# A minibinder against a putative leucine-rich repeat protein

The target is a putative leucine-rich repeat protein from Escherichia coli, possibly represented here by a single domain. Its binding site lies near the C-terminal end of the sequence and combines a helical patch, a short strand and neighbouring loops.

Target sequence: MNNNALRNIDIDRLSSVTYFSAAHNQLEFVQLESCEWLQYLNLSHNQLTDIVAGNKNELLLLDLSHNKLTSLHNDLFPNLNTLLINNNLLSEIKIFYSNFCNVQTLNAANNQLKYINLDFLTYLPSIKSLRLDNNKITHIDTNNTSDIGTYSP

Starting binder, 70 residues: SPMTEDEVKREVRRLVAAGQATRLIIRLAAIYLAFLKAAAGDDSQVDPDEDDLPFRVRRLPDGGREIEIL

Modelled complex:
Amino acid sequence: MNNNALRNIDIDRLSSVTYFSAAHNQLEFVQLESCEWLQYLNLSHNQLTDIVAGNKNELLLLDLSHNKLTSLHNDLFPNLNTLLINNNLLSEIKIFYSNFCNVQTLNAANNQLKYINLDFLTYLPSIKSLRLDNNKITHIDTNNTSDIGTYSP
Amino acid sequence: SPMTEDEVKREVRRLVAAGQATRLIIRLAAIYLAFLKAAAGDDSQVDPDEDDLPFRVRRLPDGGREIEIL
Repeated sequence: MNNNALRNIDIDRLSSVTYFSAAHNQLEFVQLESCEWLQYLNLSHNQLTDIVAGNKNELLLLDLSHNKLTSLHNDLFPNLNTLLINNNLLSEIKIFYSNFCNVQTLNAANNQLKYINLDFLTYLPSIKSLRLDNNKITHIDTNNTSDIGTYSP
Repeated sequence: SPMTEDEVKREVRRLVAAGQATRLIIRLAAIYLAFLKAAAGDDSQVDPDEDDLPFRVRRLPDGGREIEIL
């Protein structure tokens, strides 16, 4: 009942919010680009196939677990500490250099991940707790640096 | 040609003692050990032989495994 009302009304009222939870609903889409001050965001247990969060410089915890996500977008979460993306349909996790430098807890269990690459391991410098169980991982790729690092003065 | 759990643990201990266990190596070894335990169907929740490693692999109540980097 409330999905459309949340997207249409709460965006303007949520712009100063630091704490937002809409867990255990039937949300299929959420747009939060105006909520730049969020520190805690829980959208777990919905039907999300995608999320457009925009950059969230203050975000500390992001819970997207138990949805239908097939990918994560290139949003920037430079202060993120805890990322819960377990129980989705992810086939890869793309990590960009600055996105997850402070992440200490990553739960990616129960997805469709096929391999772990060097970028995954390199770009999580603060990682302390990691779950990758119940995926389809058959390879840990350690040899993909030859093309990237060969051009330098 | 895959390494056994004992071989992984031996190699990690060797690199730690030599001061050559980089963060990348520690993470790789921890992930690999977790996959070896899952493939073997290891039901044990604790392995005291691993107390000296720079990581922990724990079996959780839901049957999954948590990798903790120390």

Residues numbered above 100 belong to the target here, and all others to the binder. The binder's second helix lies against target Leu118, Leu121, Leu130, Ile137 and Ile140, while its second strand pairs with the target backbone at Lys128 and Leu130.

All structures and binding outcomes are computer predictions, not measurements. Each mutant is compared with the parent sequence, the best design up to that point.

## Leucine 24 to tyrosine, aspartate 62 to threonine, isoleucine 67 to tyrosine

Binder Leu24 rests against target Leu118 and Leu121, Asp62 forms a salt bridge with Arg131, and Ile67 meets Leu130 through both backbone and side chain. The mutant shows greatly reduced predicted binding, and the model cannot place it reliably. Two bulky rings and a lost charge are all plausible causes.

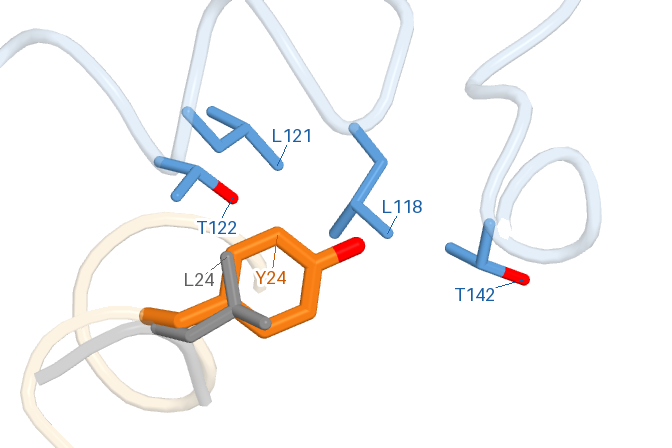
Leucine 24 to tyrosine, laid onto the parent's pose near Leu118, Leu121 and Thr122, with the old side chain gray, the new one orange and target residues blue. Dashes in these pictures mark polar contacts in a single prediction; a bond that most other predictions lack is treated as absent in the text.

## Glutamine 20 to arginine

Gln20 sits in a binder loop without lasting target contact. Were the binder to take on arginine here, the predicted result would be a large loss of binding. No dependable bound structure emerges, and the contacts offer no explanation.

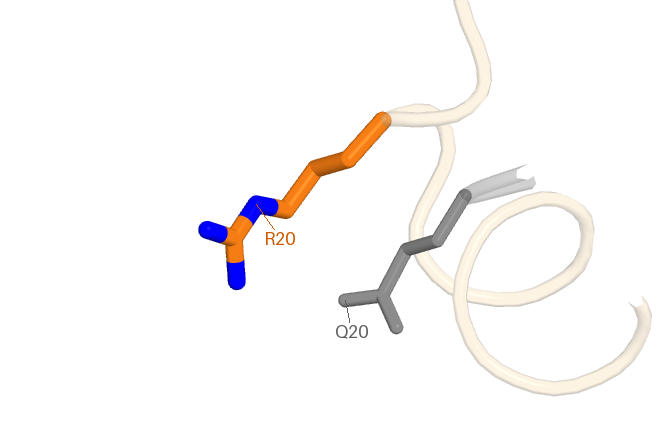
Glutamine 20 to arginine, with no target residue near enough to be drawn.

## Arginine 65 to lysine

Arg65, on the binder's second strand, only grazes target Leu130, Arg131 and Asp133. The change to lysine sharply decreases predicted affinity and leaves the binding mode uncertain. The charge is preserved, so arginine's shape or hydrogen bonding may matter, though such faint contacts cannot establish that.

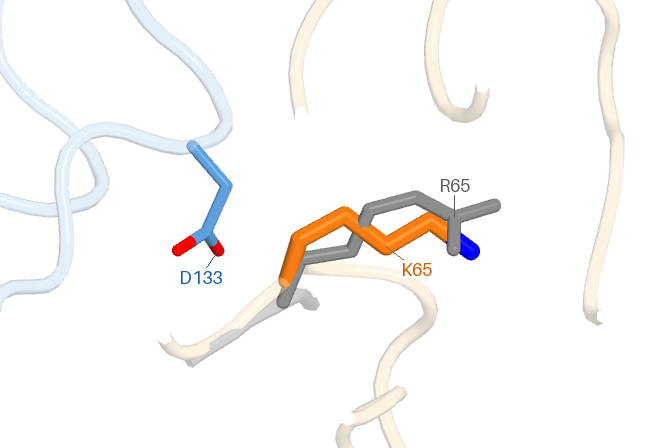
Arginine 65 to lysine, laid onto the parent's pose beside target Asp133.

## Leucine 24 to phenylalanine, leucine 28 to isoleucine, glutamate 66 to methionine

Binder Leu24 covers target Leu118 and Leu121, Leu28 touches Leu121, Ile140 and Thr142, and Glu66 hydrogen-bonds to Ser129. This mutant shows much weaker predicted binding, with no trustworthy placement. Both helix edits remain hydrophobic, so shape may matter, but the strand edit could also contribute.

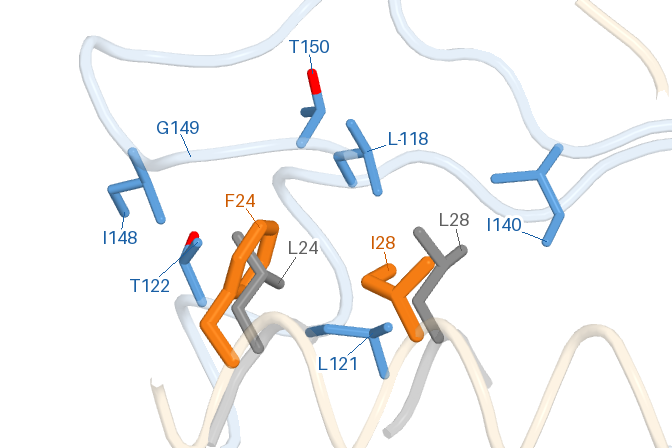
Leucine 24 to phenylalanine and leucine 28 to isoleucine, with target Leu118, Leu121 and Ile140.

## Leucine 60 to glutamate

Leu60, on the binder's first strand, leans against target Arg131. With glutamate here, the expected result would be a loss of binding. Glu60 still touches Arg131, and Glu66 now does too, but no new salt bridge appears. Leucine probably suits the arginine's hydrocarbon stem better than a charged group does.

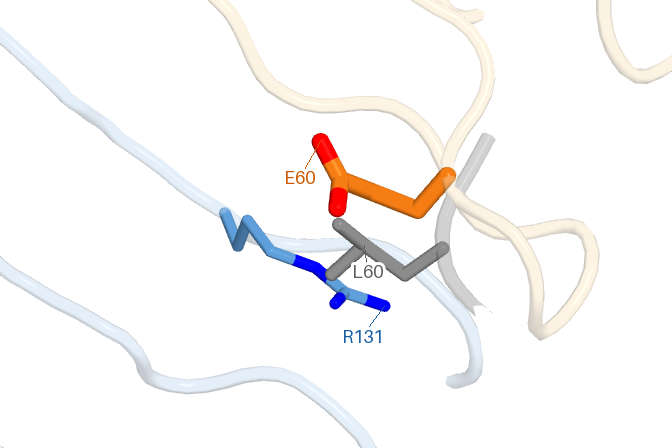
Leucine 60 to glutamate beside target Arg131.

## Glutamine 20 to arginine, leucine 24 to arginine, arginine 27 to threonine

Binder Gln20 has no regular partner, and Leu24 meets target Leu118 and Leu121. Arg27 touches Pro125 and Ile127 and hydrogen-bonds to the backbone of Leu121, Leu124 and Pro125. Together, the edits greatly increase predicted affinity, and this mutant becomes the parent sequence.

Arg20 forms a salt bridge with Asp147. Arg24 lies along Leu121 and hydrogen-bonds to Thr122, while Thr27 only brushes the target. Binder Arg23 gains a hydrogen bond to the Ile127 backbone, and Ile31 reaches Ile116. A smaller residue 27 may let the helix settle better, although no edit can be credited separately. Arg20 fares badly alone, so its effect appears to depend on context.

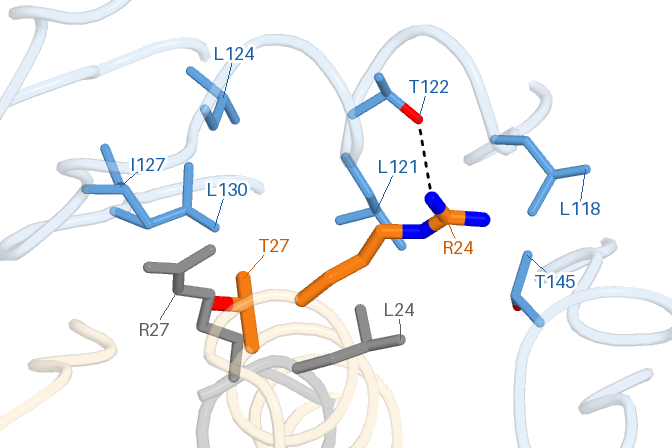
Arginine 27 to threonine and leucine 24 to arginine, with target Leu118, Leu121, Thr122 and Ile127.

## Leucine 15 to tryptophan, leucine 28 to lysine, isoleucine 67 to valine

Binder Leu15 skims target Asp147, Leu28 contacts Leu121 and Thr142, and Ile67 lies against Leu130. The mutant shows reduced binding in the model. Trp15 remains peripheral, Lys28 shifts to Leu118, and Val67 keeps the backbone hydrogen bond but loses side-chain contact. A charge among hydrophobic residues and a shorter strand side chain may both be costly.

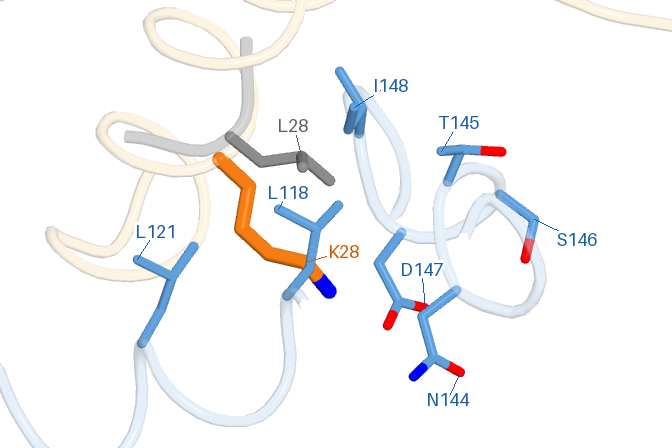
Leucine 28 to lysine, with target Leu118, Leu121 and Asp147.

## Leucine 36 to alanine

Leu36, on the binder's second helix, touches target Tyr151. Were alanine to replace it, predicted binding would be essentially unchanged. The contact disappears, while Arg24 and Leu28 pick up contacts with Thr122 and Leu118, respectively. Leu36 seems dispensable, but with no gain the parent sequence stays.

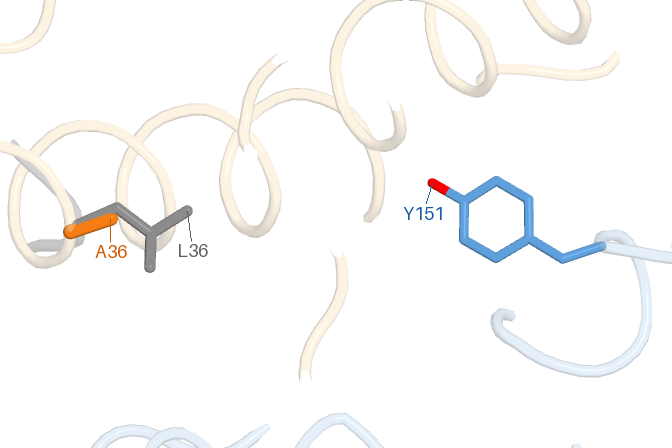
Leucine 36 to alanine beside target Tyr151.

## Phenylalanine 35 to valine

Binder Phe35 sits against target Ile137, Ile140 and Tyr151. The change to valine increases predicted affinity and is carried into the parent sequence. Val35 keeps all three partners, and new contacts join binder Pro2 to Tyr151, Thr27 to Leu121 and Leu28 to Ile140. A compact hydrophobic group probably fills this patch while letting its neighbours approach more closely.

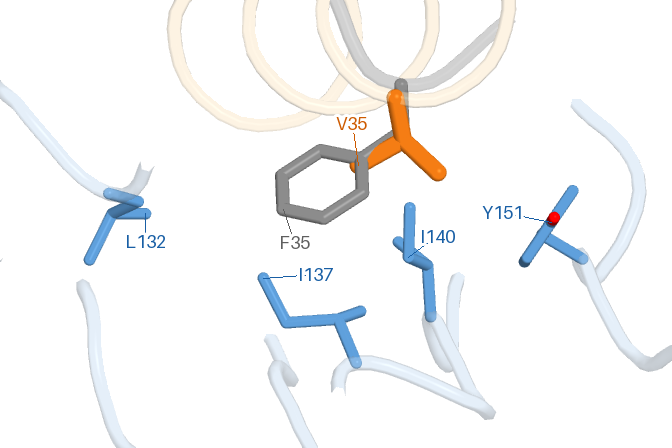
Phenylalanine 35 to valine among target Leu132, Ile137, Ile140 and Tyr151.

## Arginine 24 to asparagine, leucine 28 to isoleucine, isoleucine 67 to threonine

Binder Arg24 and Leu28 now share target Leu118 and Leu121, with Leu28 also reaching Ile140 and Thr142. Ile67 meets Leu130. The mutant shows far weaker predicted binding. Asn24 makes only glancing contact, Ile28 misses Ile140, and Thr67 retains just the backbone bond. The combined loss of nonpolar contact is a likely cause.

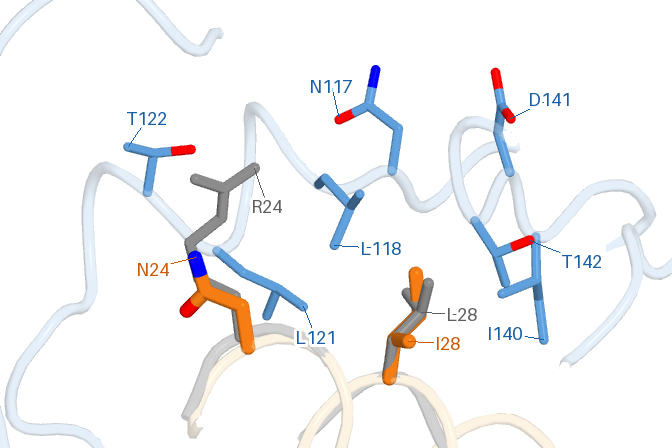
Leucine 28 to isoleucine and arginine 24 to asparagine, with target Leu118, Leu121, Ile140 and Thr142.

## Arginine 13 to glutamate, tyrosine 32 to leucine, glutamate 66 to threonine

Binder Arg13 has no stable partner, Tyr32 spans target Ile140, Ile148, Thr150 and Tyr151, and Glu66 engages Ser129 and Arg131. Adopting these edits would bring a large predicted loss of binding. Glu13 stays clear of the target, Leu32 keeps only Tyr151, and Thr66 keeps only Ser129. Binder Pro2 and Glu11 also lose contacts. Removing the broad tyrosine ring is the likeliest cause, though it is not tested alone.

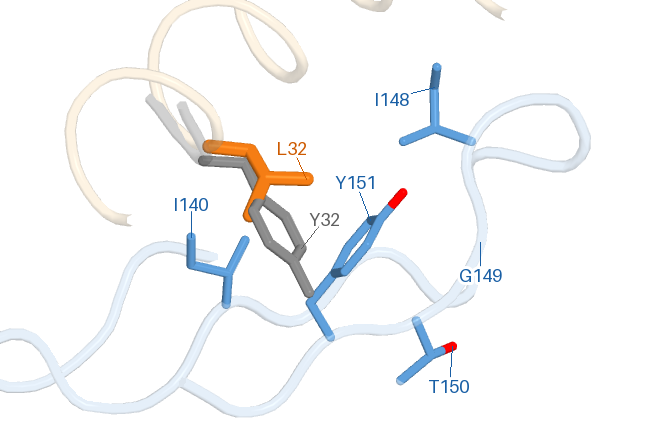
Tyrosine 32 to leucine, with target Ile140, Ile148, Thr150 and Tyr151.

## Arginine 24 to leucine, isoleucine 25 to threonine, glutamate 66 to leucine

Binder Arg24 lies over target Leu118 and Leu121, Ile25 grazes Ile148, and Glu66 contacts Ser129 and Arg131. These edits do not appreciably alter predicted affinity, and the parent sequence stays. Leu24 covers the same leucines, Thr25 remains marginal, and Leu66 gives up the Ser129 hydrogen bond, while Tyr32 gains one to the Thr150 backbone. Position 24 may therefore need a hydrocarbon stem more than a charge.

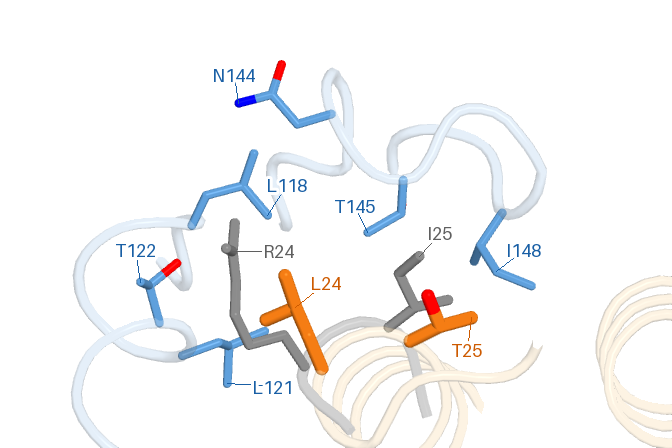
Arginine 24 to leucine and isoleucine 25 to threonine, with target Leu118, Leu121 and Ile148.

## Leucine 60 to tyrosine

Binder Leu60 still rests against target Arg131. The tyrosine mutant shows reduced predicted binding. Aromatic rings can stack against arginine, but Tyr60 makes no lasting target contact. Taken with the glutamate result, this suggests a preference for a moderately sized aliphatic side chain.

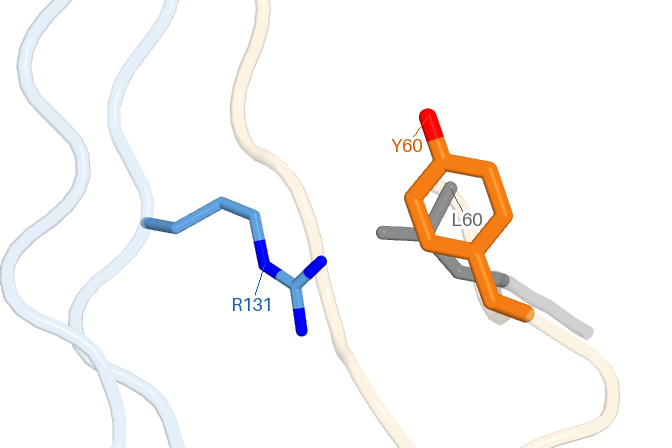
Leucine 60 to tyrosine near target Arg131.

## Arginine 24 to phenylalanine, isoleucine 31 to phenylalanine, glutamate 68 to tryptophan

Binder Arg24 contacts target Leu118 and Leu121, Ile31 nestles among Leu121, Leu130 and Leu132, and Glu68 skims Lys128. Were the binder to take on all three rings, binding would be expected to fall steeply. Phe24 keeps its partners and Trp68 touches Lys128 and Ser129, but Phe31 trades Leu121 and Leu130 for Ile116 and Ile140. Binder Arg14 loses a salt bridge with Asp147, and Pro2 and Leu28 also lose contacts. The added bulk may displace the helix.

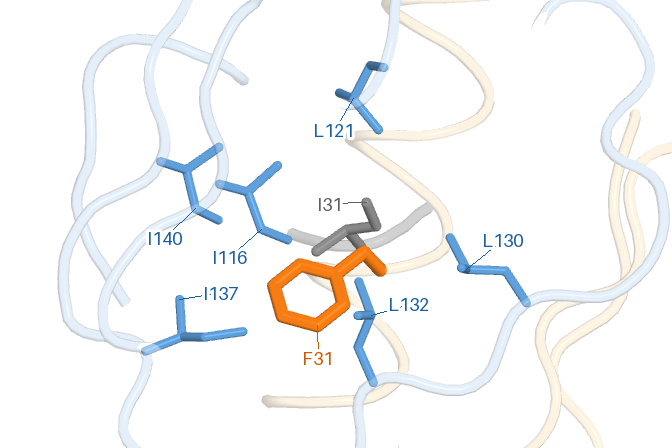
Isoleucine 31 to phenylalanine among target Ile116, Leu121, Leu130, Leu132 and Ile140.

## Arginine 23 to serine, arginine 24 to glutamine, isoleucine 67 to phenylalanine

Binder Arg23 hydrogen-bonds to the target backbone at Pro125 and Ile127, Arg24 covers Leu118 and Leu121, and Ile67 meets Leu130. The combination strongly decreases predicted affinity, and no convincing complex results. Serine is probably too short to replace the Arg23 bonds, and phenylalanine may crowd the paired strands, but the effects cannot be separated.

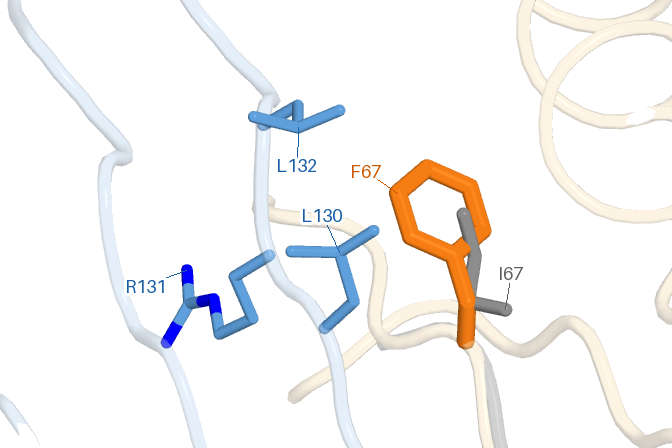
Isoleucine 67 to phenylalanine, with target Leu130, Arg131 and Leu132.

## Leucine 15 to methionine, valine 35 to serine, leucine 36 to phenylalanine

Binder Leu15 brushes target Asp147, Val35 contacts Ile137, Ile140 and Tyr151, and Leu36 touches Tyr151. The mutant shows weaker predicted binding. Met15 and Phe36 find no regular partners, and Ser35 only grazes Ile140. The links from Pro2 to Tyr151 and Arg14 to Asp147 also vanish. Since losing the Leu36 contact is tolerated earlier, serine is the main suspect, probably too small and polar for this patch.

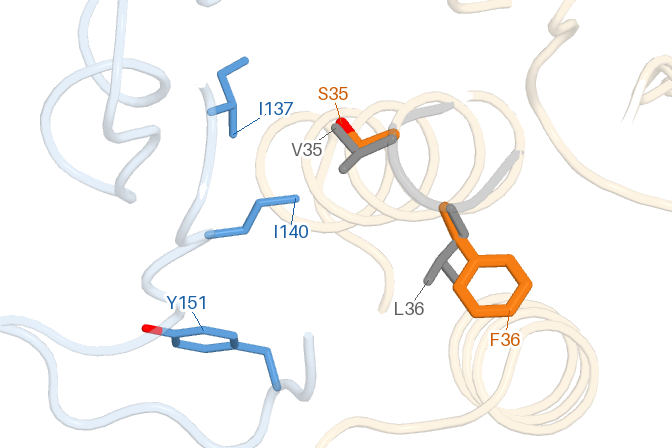
Valine 35 to serine and leucine 36 to phenylalanine, with target Ile137, Ile140 and Tyr151.

## Arginine 24 to tyrosine, alanine 39 to asparagine, glutamate 66 to glutamine

Binder Arg24 meets target Leu118 and Leu121, Ala39 lightly touches Tyr151, and Glu66 engages Ser129 and Arg131. With these edits, the modelled result would be a loss of binding. Tyr24 keeps both leucines, Asn39 hydrogen-bonds to Tyr151, and Gln66 holds Ser129 but not Arg131. Ile69 gains contact with Lys128, while Leu28 loses Ile140. An exposed hydrogen bond may not repay poorer central packing, though the cause is uncertain.

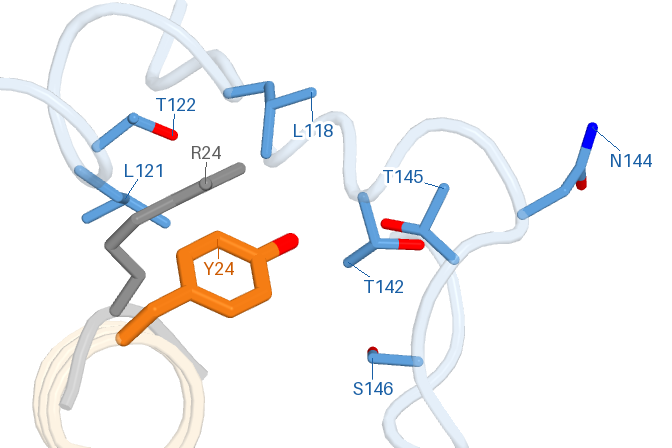
Arginine 24 to tyrosine, with target Leu118, Leu121 and Thr122.

## Glutamate 66 to arginine

Binder Glu66 hydrogen-bonds to target Ser129 and lies against Arg131. The change to arginine leaves predicted affinity about the same and is not carried forward. Arg66 still touches Arg131, but the Ser129 bond is lost, as is the bond from Arg23 to Pro125. Tolerance of a charge reversal suggests that the charge here matters little.

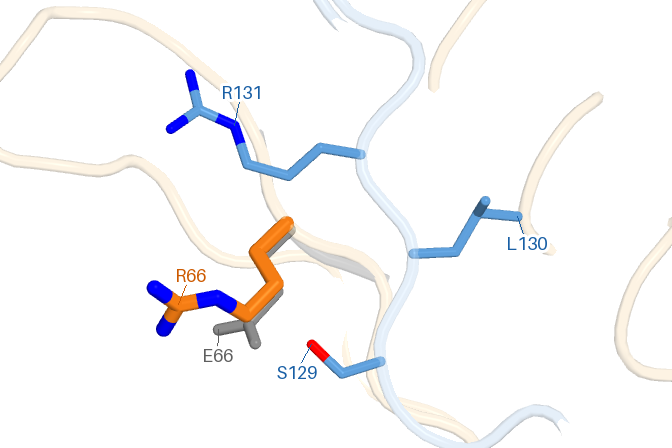
Glutamate 66 to arginine, with target Ser129, Leu130 and Arg131.

## The final design

The best design carries glutamine 20 to arginine, leucine 24 to arginine, arginine 27 to threonine and phenylalanine 35 to valine. It is predicted to bind far better than the starting binder, with a confidently modelled interface. In this complex Arg14, rather than Arg20, forms the salt bridge with target Asp147.

Final sequence: SPMTEDEVKREVRRLVAAGRATRRIITLAAIYLAVLKAAAGDDSQVDPDEDDLPFRVRRLPDGGREIEIL

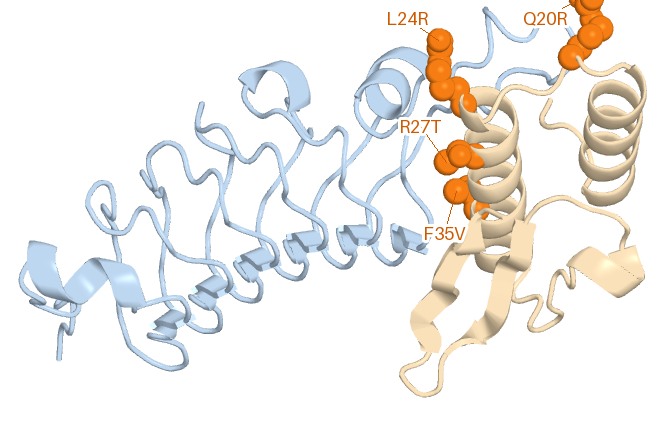
The final complex, with the target pale blue, the binder pale orange and side chains that differ from the start as orange spheres.

## What this target wants from a binder

The predictions favor a helix closely fitted to the target's hydrophobic surface. Binder Leu28 and Ile31 supply aliphatic contact around target Leu121, Tyr32 spreads across Ile140, Ile148, Thr150 and Tyr151, and a compact valine at 35 meets Ile137 and Ile140. Position 24 appears to accept arginine or leucine over Leu118 and Leu121, alongside a small threonine at 27.

Around this core, the favored design keeps Arg23 bonded to the target backbone, Ile67 and Ile69 paired with Leu130 and Lys128, and Leu60 and Asp62 against Arg131. Arg65 is also worth retaining despite its faint contacts. Positions 36 and 66 look more permissive.

The predictions disfavor glutamate or tyrosine at 60 and lysine at 65. With less certainty, because these edits come in groups, they also disfavor aromatic rings at 24, 31 or 67, short polar residues at 24, 35 or 67, and replacement of Leu28 or Tyr32.